Tuning a minibinder for ribosomal protein L6

The target is the archaeal 50S ribosomal protein L6.

Target sequence: MVIMYTIDIPEGIKVEESGNTLKITGKLGSNERQFNESLMNVKLEKNQIVIEKTNFKKLDKKASIAIKTFMSEIRNDIKGVNEYYETKMEAVFAHFPMTLEISGKKLIIKNMLGERTARESRIIGDSKVEIKDKTLKIYGTKLDDVMQTAANFRTTTKVKNKDERVFQDGIYFSIE

Starting minibinder: SNPLVKALARYFAGNPPEDADDAIRRFEEHFGIEFTPREARYFKRELREYYREHGLLFRSEMHQ

Backbone model:
């Protein structure tokens, strides 16, 4: 028995398949998403994406999970090409004011804990960063890239080889 | 309203987490993030509230 899963392609969205990759294009840009050909067949029909298991009985549960995950990711990719995902972060410091600059695909973090050498953190994919005072806004069409960029900023400014209870400088997710 | 809470909810829509703790754990593992205890408590609270407000269920809340 073959169970088929479908995702409707909204008006104004273009979807292209190349190998094991779907490319989704909307007004803000494009997202690409790979799928596991061992677990699912993906094809484009009319105005929908059609997904089905490759019918390997010993992998049936694994394939079902992979398909549901892929469908969620594709829906997120479709949404993102029409409306940016965003997250906000705050630079926190006590005695050593951070200076933050965008240089290409990098965030340059100067004077972290008074360090002479600037730290650099990568901006992932087509994610964009706006800096206003101590607040950073990270946004883009791909949720994964926006969140990974935020993660990079957090990790790059993690205090190491010092007591983190005393040295709380860093870039943190905004919370209210 | 925290944009991260909305992003987390959308990230898990197709494969709901067991509970809010699982959601944070999955997020941390996937992106290589270590939330502070304060960040984790805040986002878990906001995520639970978002699920309740939108009629969404964690997998532990789903039964037979």
């Amino acid at each position: 028995m073959v169970i088929m899963y479908t995702i409707d392609i909204p008006e104004g969205i273009k979807v292209e398949e190349s190998g094991n990759t779907l490319k989704i294009t909307g007004k803000l840009g494009s997202n690409e998403r790979q799928f596991n050909e061992s677990l699912m067949n993906v094809k484009l029909e009319k105005n929908q994406i059609v997904i089905e298991k490759t019918n390997f009985k010993k992998l049936d549960k694994k394939a079902s999970i992979a398909i549901k995950t892929f469908m969620s990711e594709i829906r997120n990719d479709i949404k993102g090409v029409n409306e940016y995902y965003e997250t906000k972060m705050e630079a926190v410091f006590a005695h050593f004011p951070m200076t933050l600059e965008i240089s290409g695909k990098k965030l340059i973090i100067k004077n972290m804990l008074g360090e002479r050498t600037a730290r650099e953190s990568r901006i992932i994919g087509d994610s964009k960063v706006e800096i206003k005072d101590k607040t950073l806004k990270i946004y883009g069409t791909k949720l994964d890239d926006v969140m990974q960029t935020a993660a990079n900023f957090r990790t790059t400014t993690k205090v190491k080889n010092k007591d983190e209870r005393v040295f709380q400088d860093g870039i943190y997710f905004s919370i209210e | 309203s925290n944009p991260l809470v909305k992003a987390l909810a959308r990230y898990f829509a197709g494969n709901p987490p067991e509970d809010a703790d699982d959601a944070i754990r999955r997020f941390e593992e996937h992106f290589g993030i270590e939330f502070t205890p304060r960040e984790a408590r805040y986002f878990k609270r906001e995520l639970r509230e978002y699920y309740r407000e939108h009629g969404l269920l964690f997998r532990s809340e789903m039964h037979q």

Every structure here is predicted, and every verdict on binding is computed from those models rather than measured.

1. What happens with glutamine in place of the binder's Tyr11 and aspartate in place of Phe43? Tyr11, in helix 1, rests against target Leu143, while Phe43, in helix 3, meets target Phe173 and Ile175. The modelled interface deteriorates. Neither new residue holds a steady contact, and binder Leu4 loses target Phe173. Polar groups probably suit these greasy surfaces poorly, though either swap could be responsible.

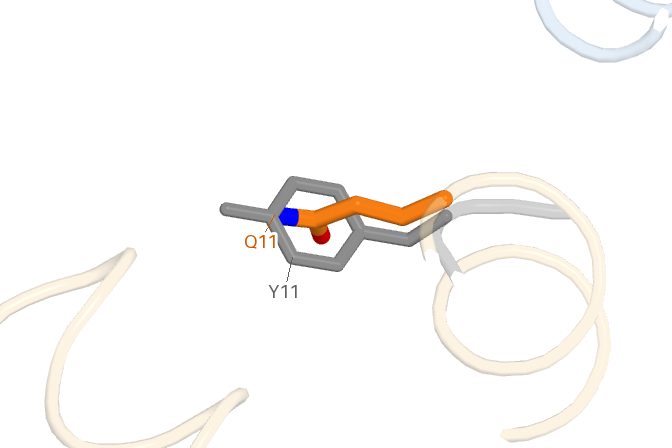
Glutamine in place of Tyr11, with the old binder laid onto the new pose, the old side chain gray and the new orange; target residues, blue elsewhere, are too distant to appear. The close-ups each come from a single predicted structure, whose polar contacts are dashed; only those that persist from model to model count as bonds in the text.

2. How does asparagine fare in place of Arg10? This helix 1 arginine hydrogen-bonds through its backbone to target Asn76 and lies against target Lys79, another positive charge. The candidate ranks about the same. The backbone bond moves to target Ser72, and binder Lys6 now approaches Lys79, so one repulsion may simply replace another.

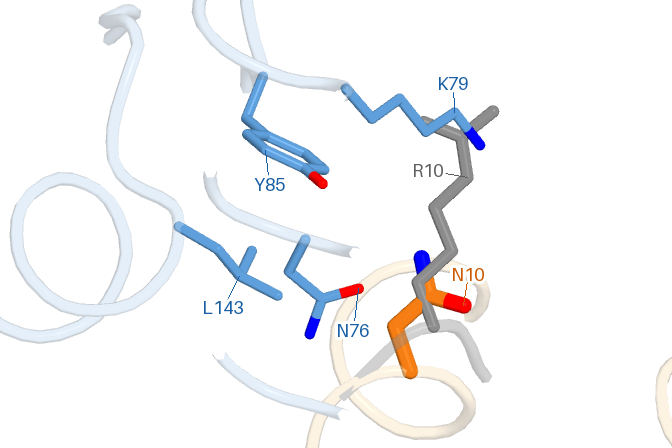
Asparagine in place of Arg10, with target Asn76, Lys79 and Tyr85.

3. What about tyrosine in place of Pro3, which touches target Glu86 from the start of helix 1? The modelled interaction holds steady. The ring reaches target Tyr85 as well as Glu86, but binder Leu4 loses target Phe173 and binder Lys6 nears target Lys79, perhaps cancelling any gain.

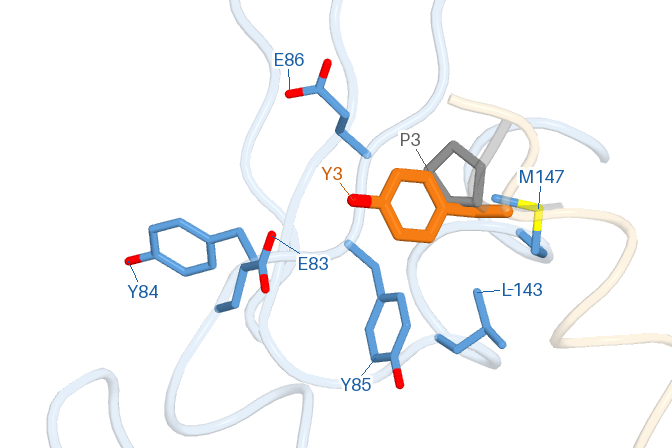
Tyrosine in place of Pro3, the old binder overlaid on the new pose, with target Tyr85 and Glu86.

4. Does it matter if glutamine stands in place of Thr36, a loop residue leaning on target Tyr172? The ranking hardly moves. Glutamine leans on the same ring, suggesting that either polar side chain can supply this contact.

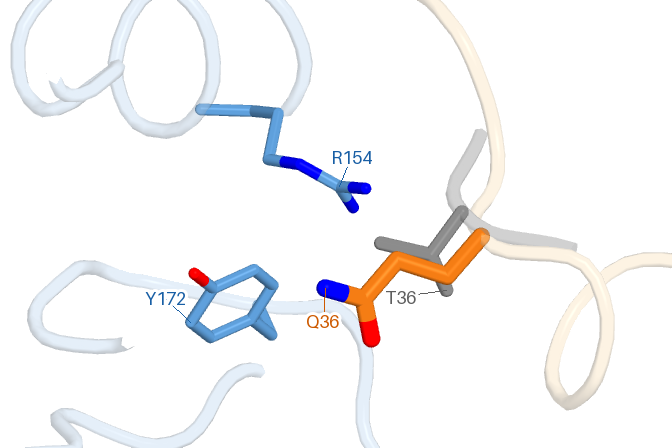
Glutamine in place of Thr36, with target Arg154 and Tyr172.

5. What comes of alanine in place of Glu39 and lysine in place of Tyr42, both in helix 3? Glu39 forms a salt bridge with target Arg154 and hydrogen-bonds to the backbone of target Phe173; Tyr42 covers target Ile175 and bonds to the backbone of target Glu176. The candidate ranks far worse. It has no reliable predicted pose, so new contacts cannot be read. Losing a charge pair and two backbone anchors together is a plausible cause.

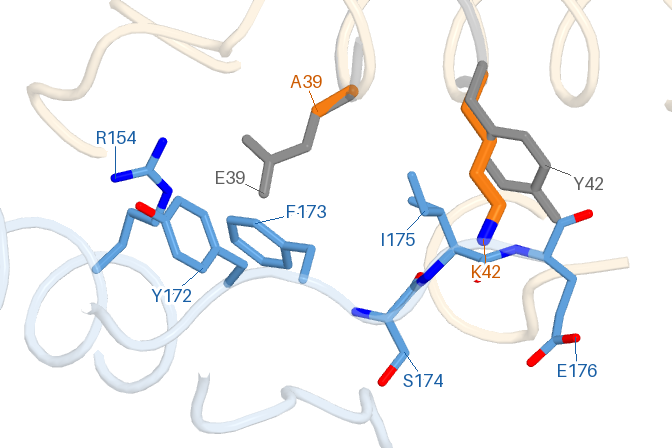
Alanine in place of Glu39 and lysine in place of Tyr42, laid onto the earlier pose, with target Arg154, Phe173, Ile175 and Glu176.

6. How does the binder's loop take alanine in place of Glu34 and arginine in place of Phe35? Glu34 pairs with target Lys158, and Phe35 sits against target Phe173. The modelled interaction gets much weaker, and the binder cannot be placed with confidence. The swaps remove an acid and add a base near a positive stretch of the target, which may disfavor docking.

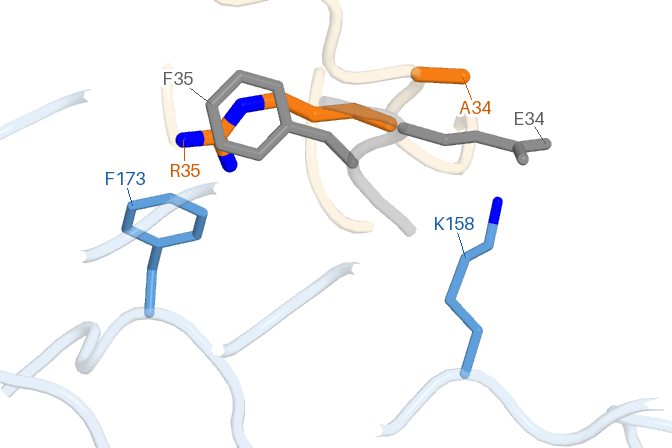
Alanine in place of Glu34 and arginine in place of Phe35, with target Lys158 and Phe173.

7. What follows from tyrosine in place of Thr36 and glutamine in place of Glu39? The threonine touches target Tyr172, and the glutamate holds target Arg154 and Phe173. The modelled interface deteriorates sharply. The pose shifts, and although Tyr36 gains a hydrogen bond to Tyr172, Gln39 only grazes Tyr172 and Phe173. Glutamine has glutamate's shape without its charge, making the lost salt bridge a likely cause, though the bulkier tyrosine may contribute.

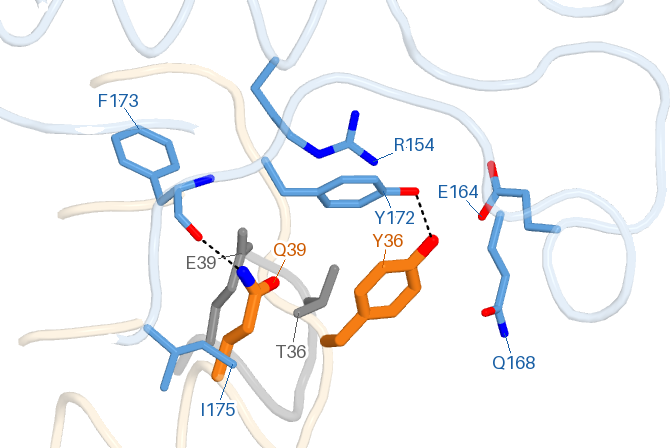
Tyrosine in place of Thr36 and glutamine in place of Glu39, with target Arg154, Tyr172 and Phe173.

8. What does tryptophan do in place of Ile33, a loop residue nestled against target Ala151 and Phe173? This candidate ranks far worse, with no dependable pose. Both side chains are hydrophobic, so the trouble is probably shape: the broad, rigid ring may not fit where isoleucine does.

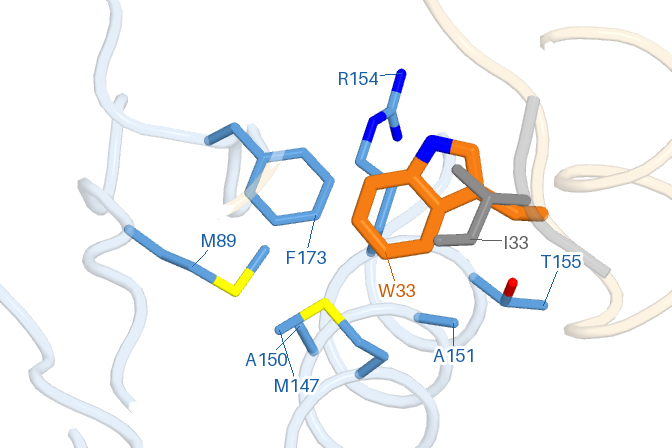
Tryptophan in place of Ile33, with target Met147, Ala151, Arg154 and Phe173.

9. And glycine in place of Ala7, together with arginine in place of Phe35? Ala7, in helix 1, just brushes target Leu143, while Phe35 contacts target Phe173. The modelled interaction becomes far weaker, and no trustworthy pose emerges. Arg35 is shared with candidate 6, which casts suspicion on it, but glycine can also loosen a helix.

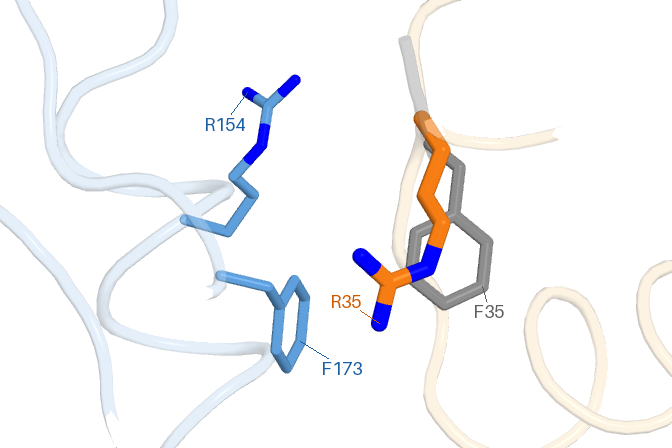
Arginine in place of Phe35, laid onto the earlier pose, with target Arg154 and Phe173.

10. What about methionine in place of Ala7 and isoleucine in place of Phe31? Ala7 scarcely reaches target Leu143, whereas Phe31, in helix 2, lies across target Asp144, Met147 and Gln148. The modelled interface improves, and this candidate replaces the start as the current lead. Met7 reaches target Tyr85, Thr87, Leu143, Val146 and Met147, while Ile31 touches target Met147 and Ala151. The longer side chain at position 7 appears to fill a largely hydrophobic hollow that alanine leaves empty.

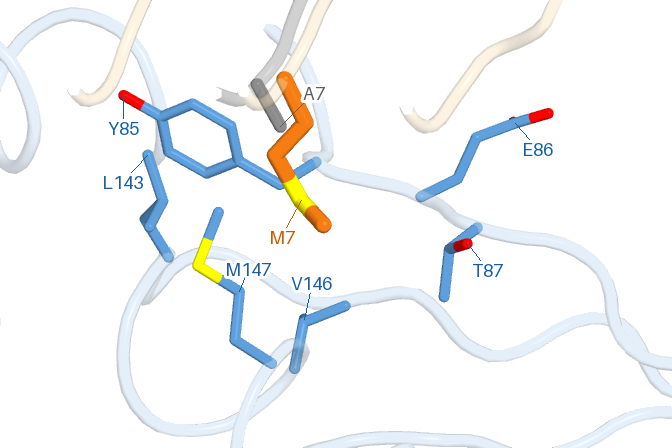
Methionine in place of Ala7, with target Tyr85, Thr87, Leu143, Val146 and Met147.

11. What if phenylalanine returns in place of Ile31, which touches target Met147 and Ala151? The modelled interaction gets stronger, making this the current lead. Phe31 lies against target Met147 and Gln148 and regains its backbone hydrogen bond to Gln148, so the ring seems the better match for this target helix. Met7 is now the only difference from the start, which credits it with the previous gain.

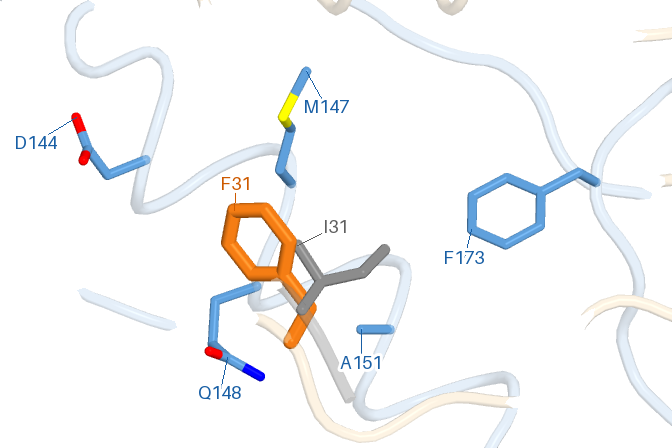
Phenylalanine in place of Ile31, with target Asp144, Met147, Gln148 and Ala151.

12. How does the current lead respond to glutamine in place of Gly14 and glycine in place of Glu39? Gly14, in a loop, makes a backbone hydrogen bond to target Ser72; Glu39 engages target Arg154, Tyr172 and Phe173. The candidate ranks far worse, and its placement is uncertain. Every candidate lacking Glu39 has fallen steeply, which points to its salt bridge, although each carries a second swap.

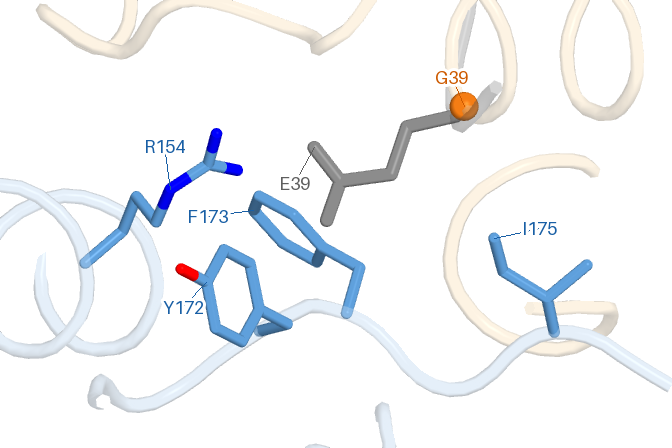
Glycine in place of Glu39, laid onto the earlier pose, with target Arg154, Tyr172 and Phe173.

13. What is the effect of arginine in place of Glu34, the loop's salt-bridge partner for target Lys158? The modelled interface is about as good as before, and the current lead stays. The bridge disappears, while Arg34 hydrogen-bonds through its backbone to target Arg154. That charge pair looks dispensable, hinting that candidate 6 suffers more from Arg35.

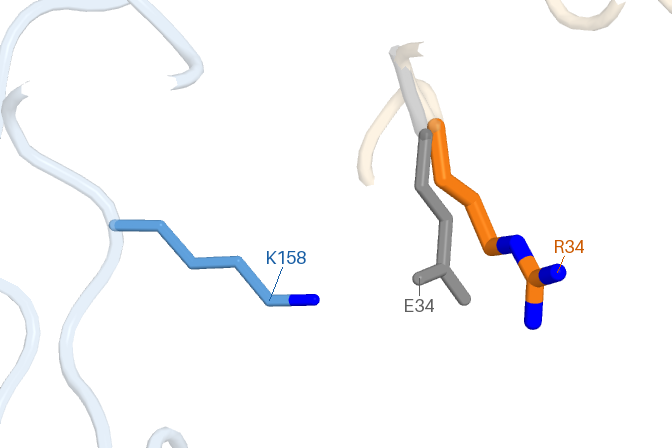
Arginine in place of Glu34, with target Lys158.

14. How does aspartate do in place of Arg10, which now hydrogen-bonds to target Asn76 and Tyr85 and lies against target Lys79? The candidate ranks better and becomes the current lead. Asp10 forms a salt bridge with Lys79, keeps the backbone bond to Asn76, and both bonds to and rests on Tyr85. Since neutral asparagine made little difference in the starting design, the negative charge is probably what helps.

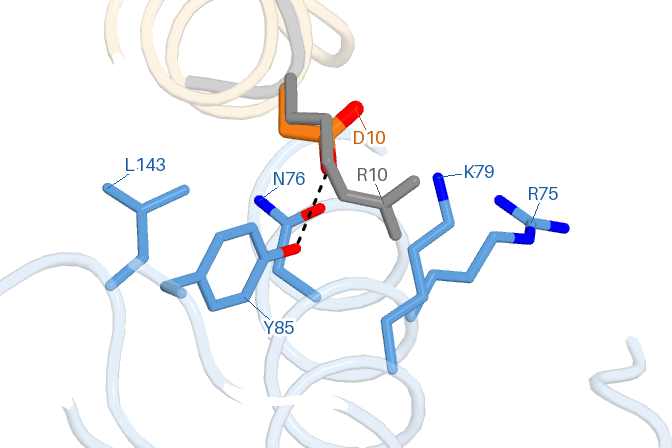
Aspartate in place of Arg10, with target Asn76, Lys79 and Tyr85.

15. What happens with lysine in place of Phe35, the loop's ring against target Phe173? The ranking is essentially level, and the swap is not kept. Lys35 still touches Phe173, presumably through its hydrocarbon stem, and binder Phe27 joins it there. Positive charge alone therefore seems not to explain the Arg35 candidates; arginine's broader tip or the accompanying swaps may matter.

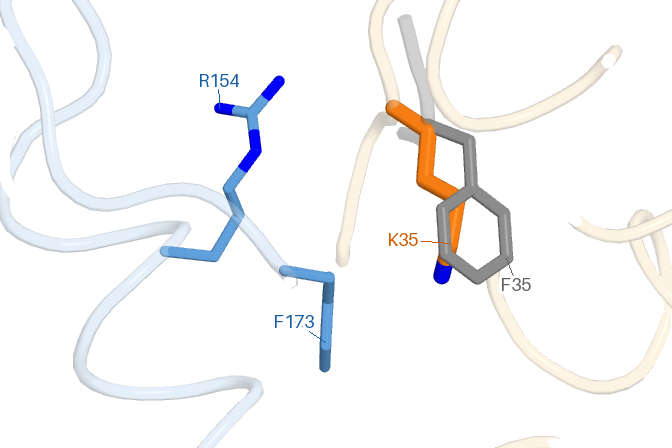
Lysine in place of Phe35, with target Arg154 and Phe173.

16. What comes of isoleucine in place of Met7 and methionine in place of Leu8? In helix 1, Met7 contacts target Tyr85, Glu86, Leu143, Val146 and Met147, and Leu8 also touches Met147. The modelled interface improves, and both swaps enter the current lead. Ile7 keeps those partners except Val146, while Met8 has no lasting target contact. The contacts do not explain the gain, and neither swap can be credited alone.

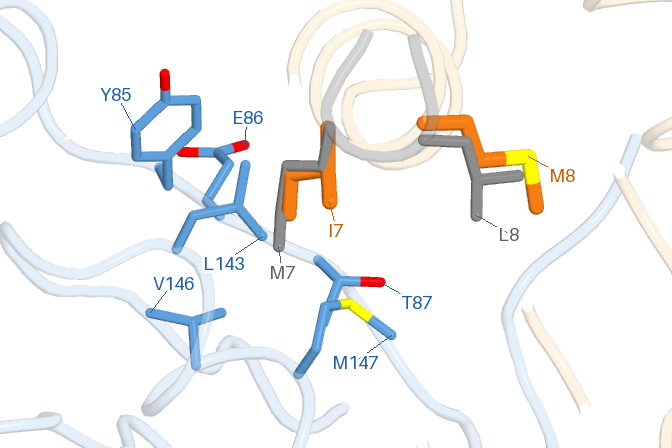
Isoleucine in place of Met7 and methionine in place of Leu8, with target Tyr85, Leu143, Val146 and Met147.

17. What about aspartate in place of Asn2 and isoleucine in place of Phe43? Asn2, in the opening loop, hydrogen-bonds to the backbone of target Ser174, and Phe43 meets target Phe173 and Ile175. The modelled interaction is little changed, so neither swap stays. Asp2 only skims Ser174 and Ile43 makes no steady contact, though gains elsewhere, such as binder Phe31 against target Asp144, may compensate. Candidate 1 may thus owe more to losing Tyr11, or to gaining Asp43, than to losing this ring.

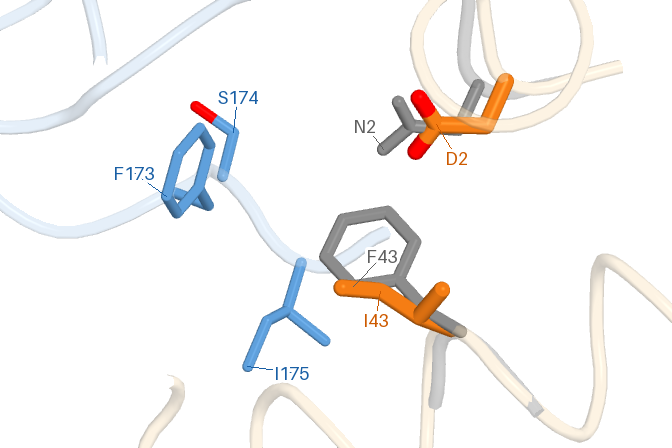
Aspartate in place of Asn2 and isoleucine in place of Phe43, with target Phe173, Ser174 and Ile175.

18. How does lysine fare in place of Pro3, which rests on target Glu86? It ranks about level with the current lead and is not adopted. Lys3 touches Glu86 without forming a salt bridge, which may be why the opposite charge adds little.

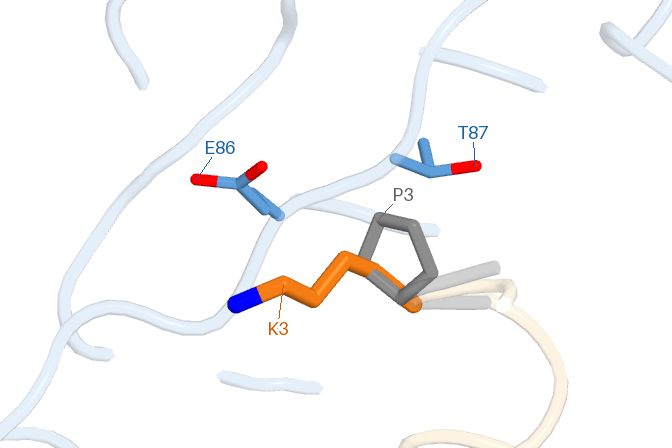
Lysine in place of Pro3, with target Glu86 and Thr87.

The best design overall is candidate 16, with isoleucine in place of Ala7, methionine in place of Leu8 and aspartate in place of Arg10. It ranks far better than the start, and its interface is predicted with confidence.

Final sequence: SNPLVKIMADYFAGNPPEDADDAIRRFEEHFGIEFTPREARYFKRELREYYREHGLLFRSEMHQ

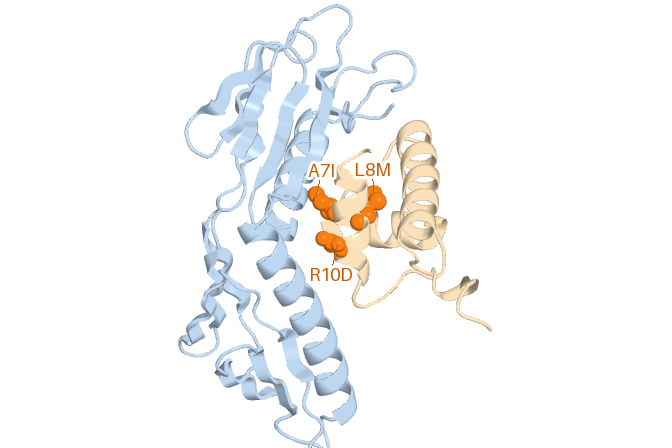
The final complex, with the target pale blue, the binder pale orange and side chains that differ from the start as orange spheres.

For this target, the predictions favor a substantial hydrophobic side chain, methionine or isoleucine, at binder position 7, facing target Tyr85, Leu143 and Met147. They favor aspartate at position 10 opposite target Lys79, phenylalanine at 31 against target Met147, and compact isoleucine at 33 beside target Ala151 and Phe173. Binder Glu39, paired with target Arg154, looks important to keep, as perhaps do binder Tyr11 and Tyr42, though that evidence comes from paired swaps. Binder positions 3, 34 and 36 each tolerate a change, and position 35 accepts lysine. The models argue against tryptophan at 33 and, less certainly, against arginine at 35, aspartate at 43 or an uncharged residue at 39.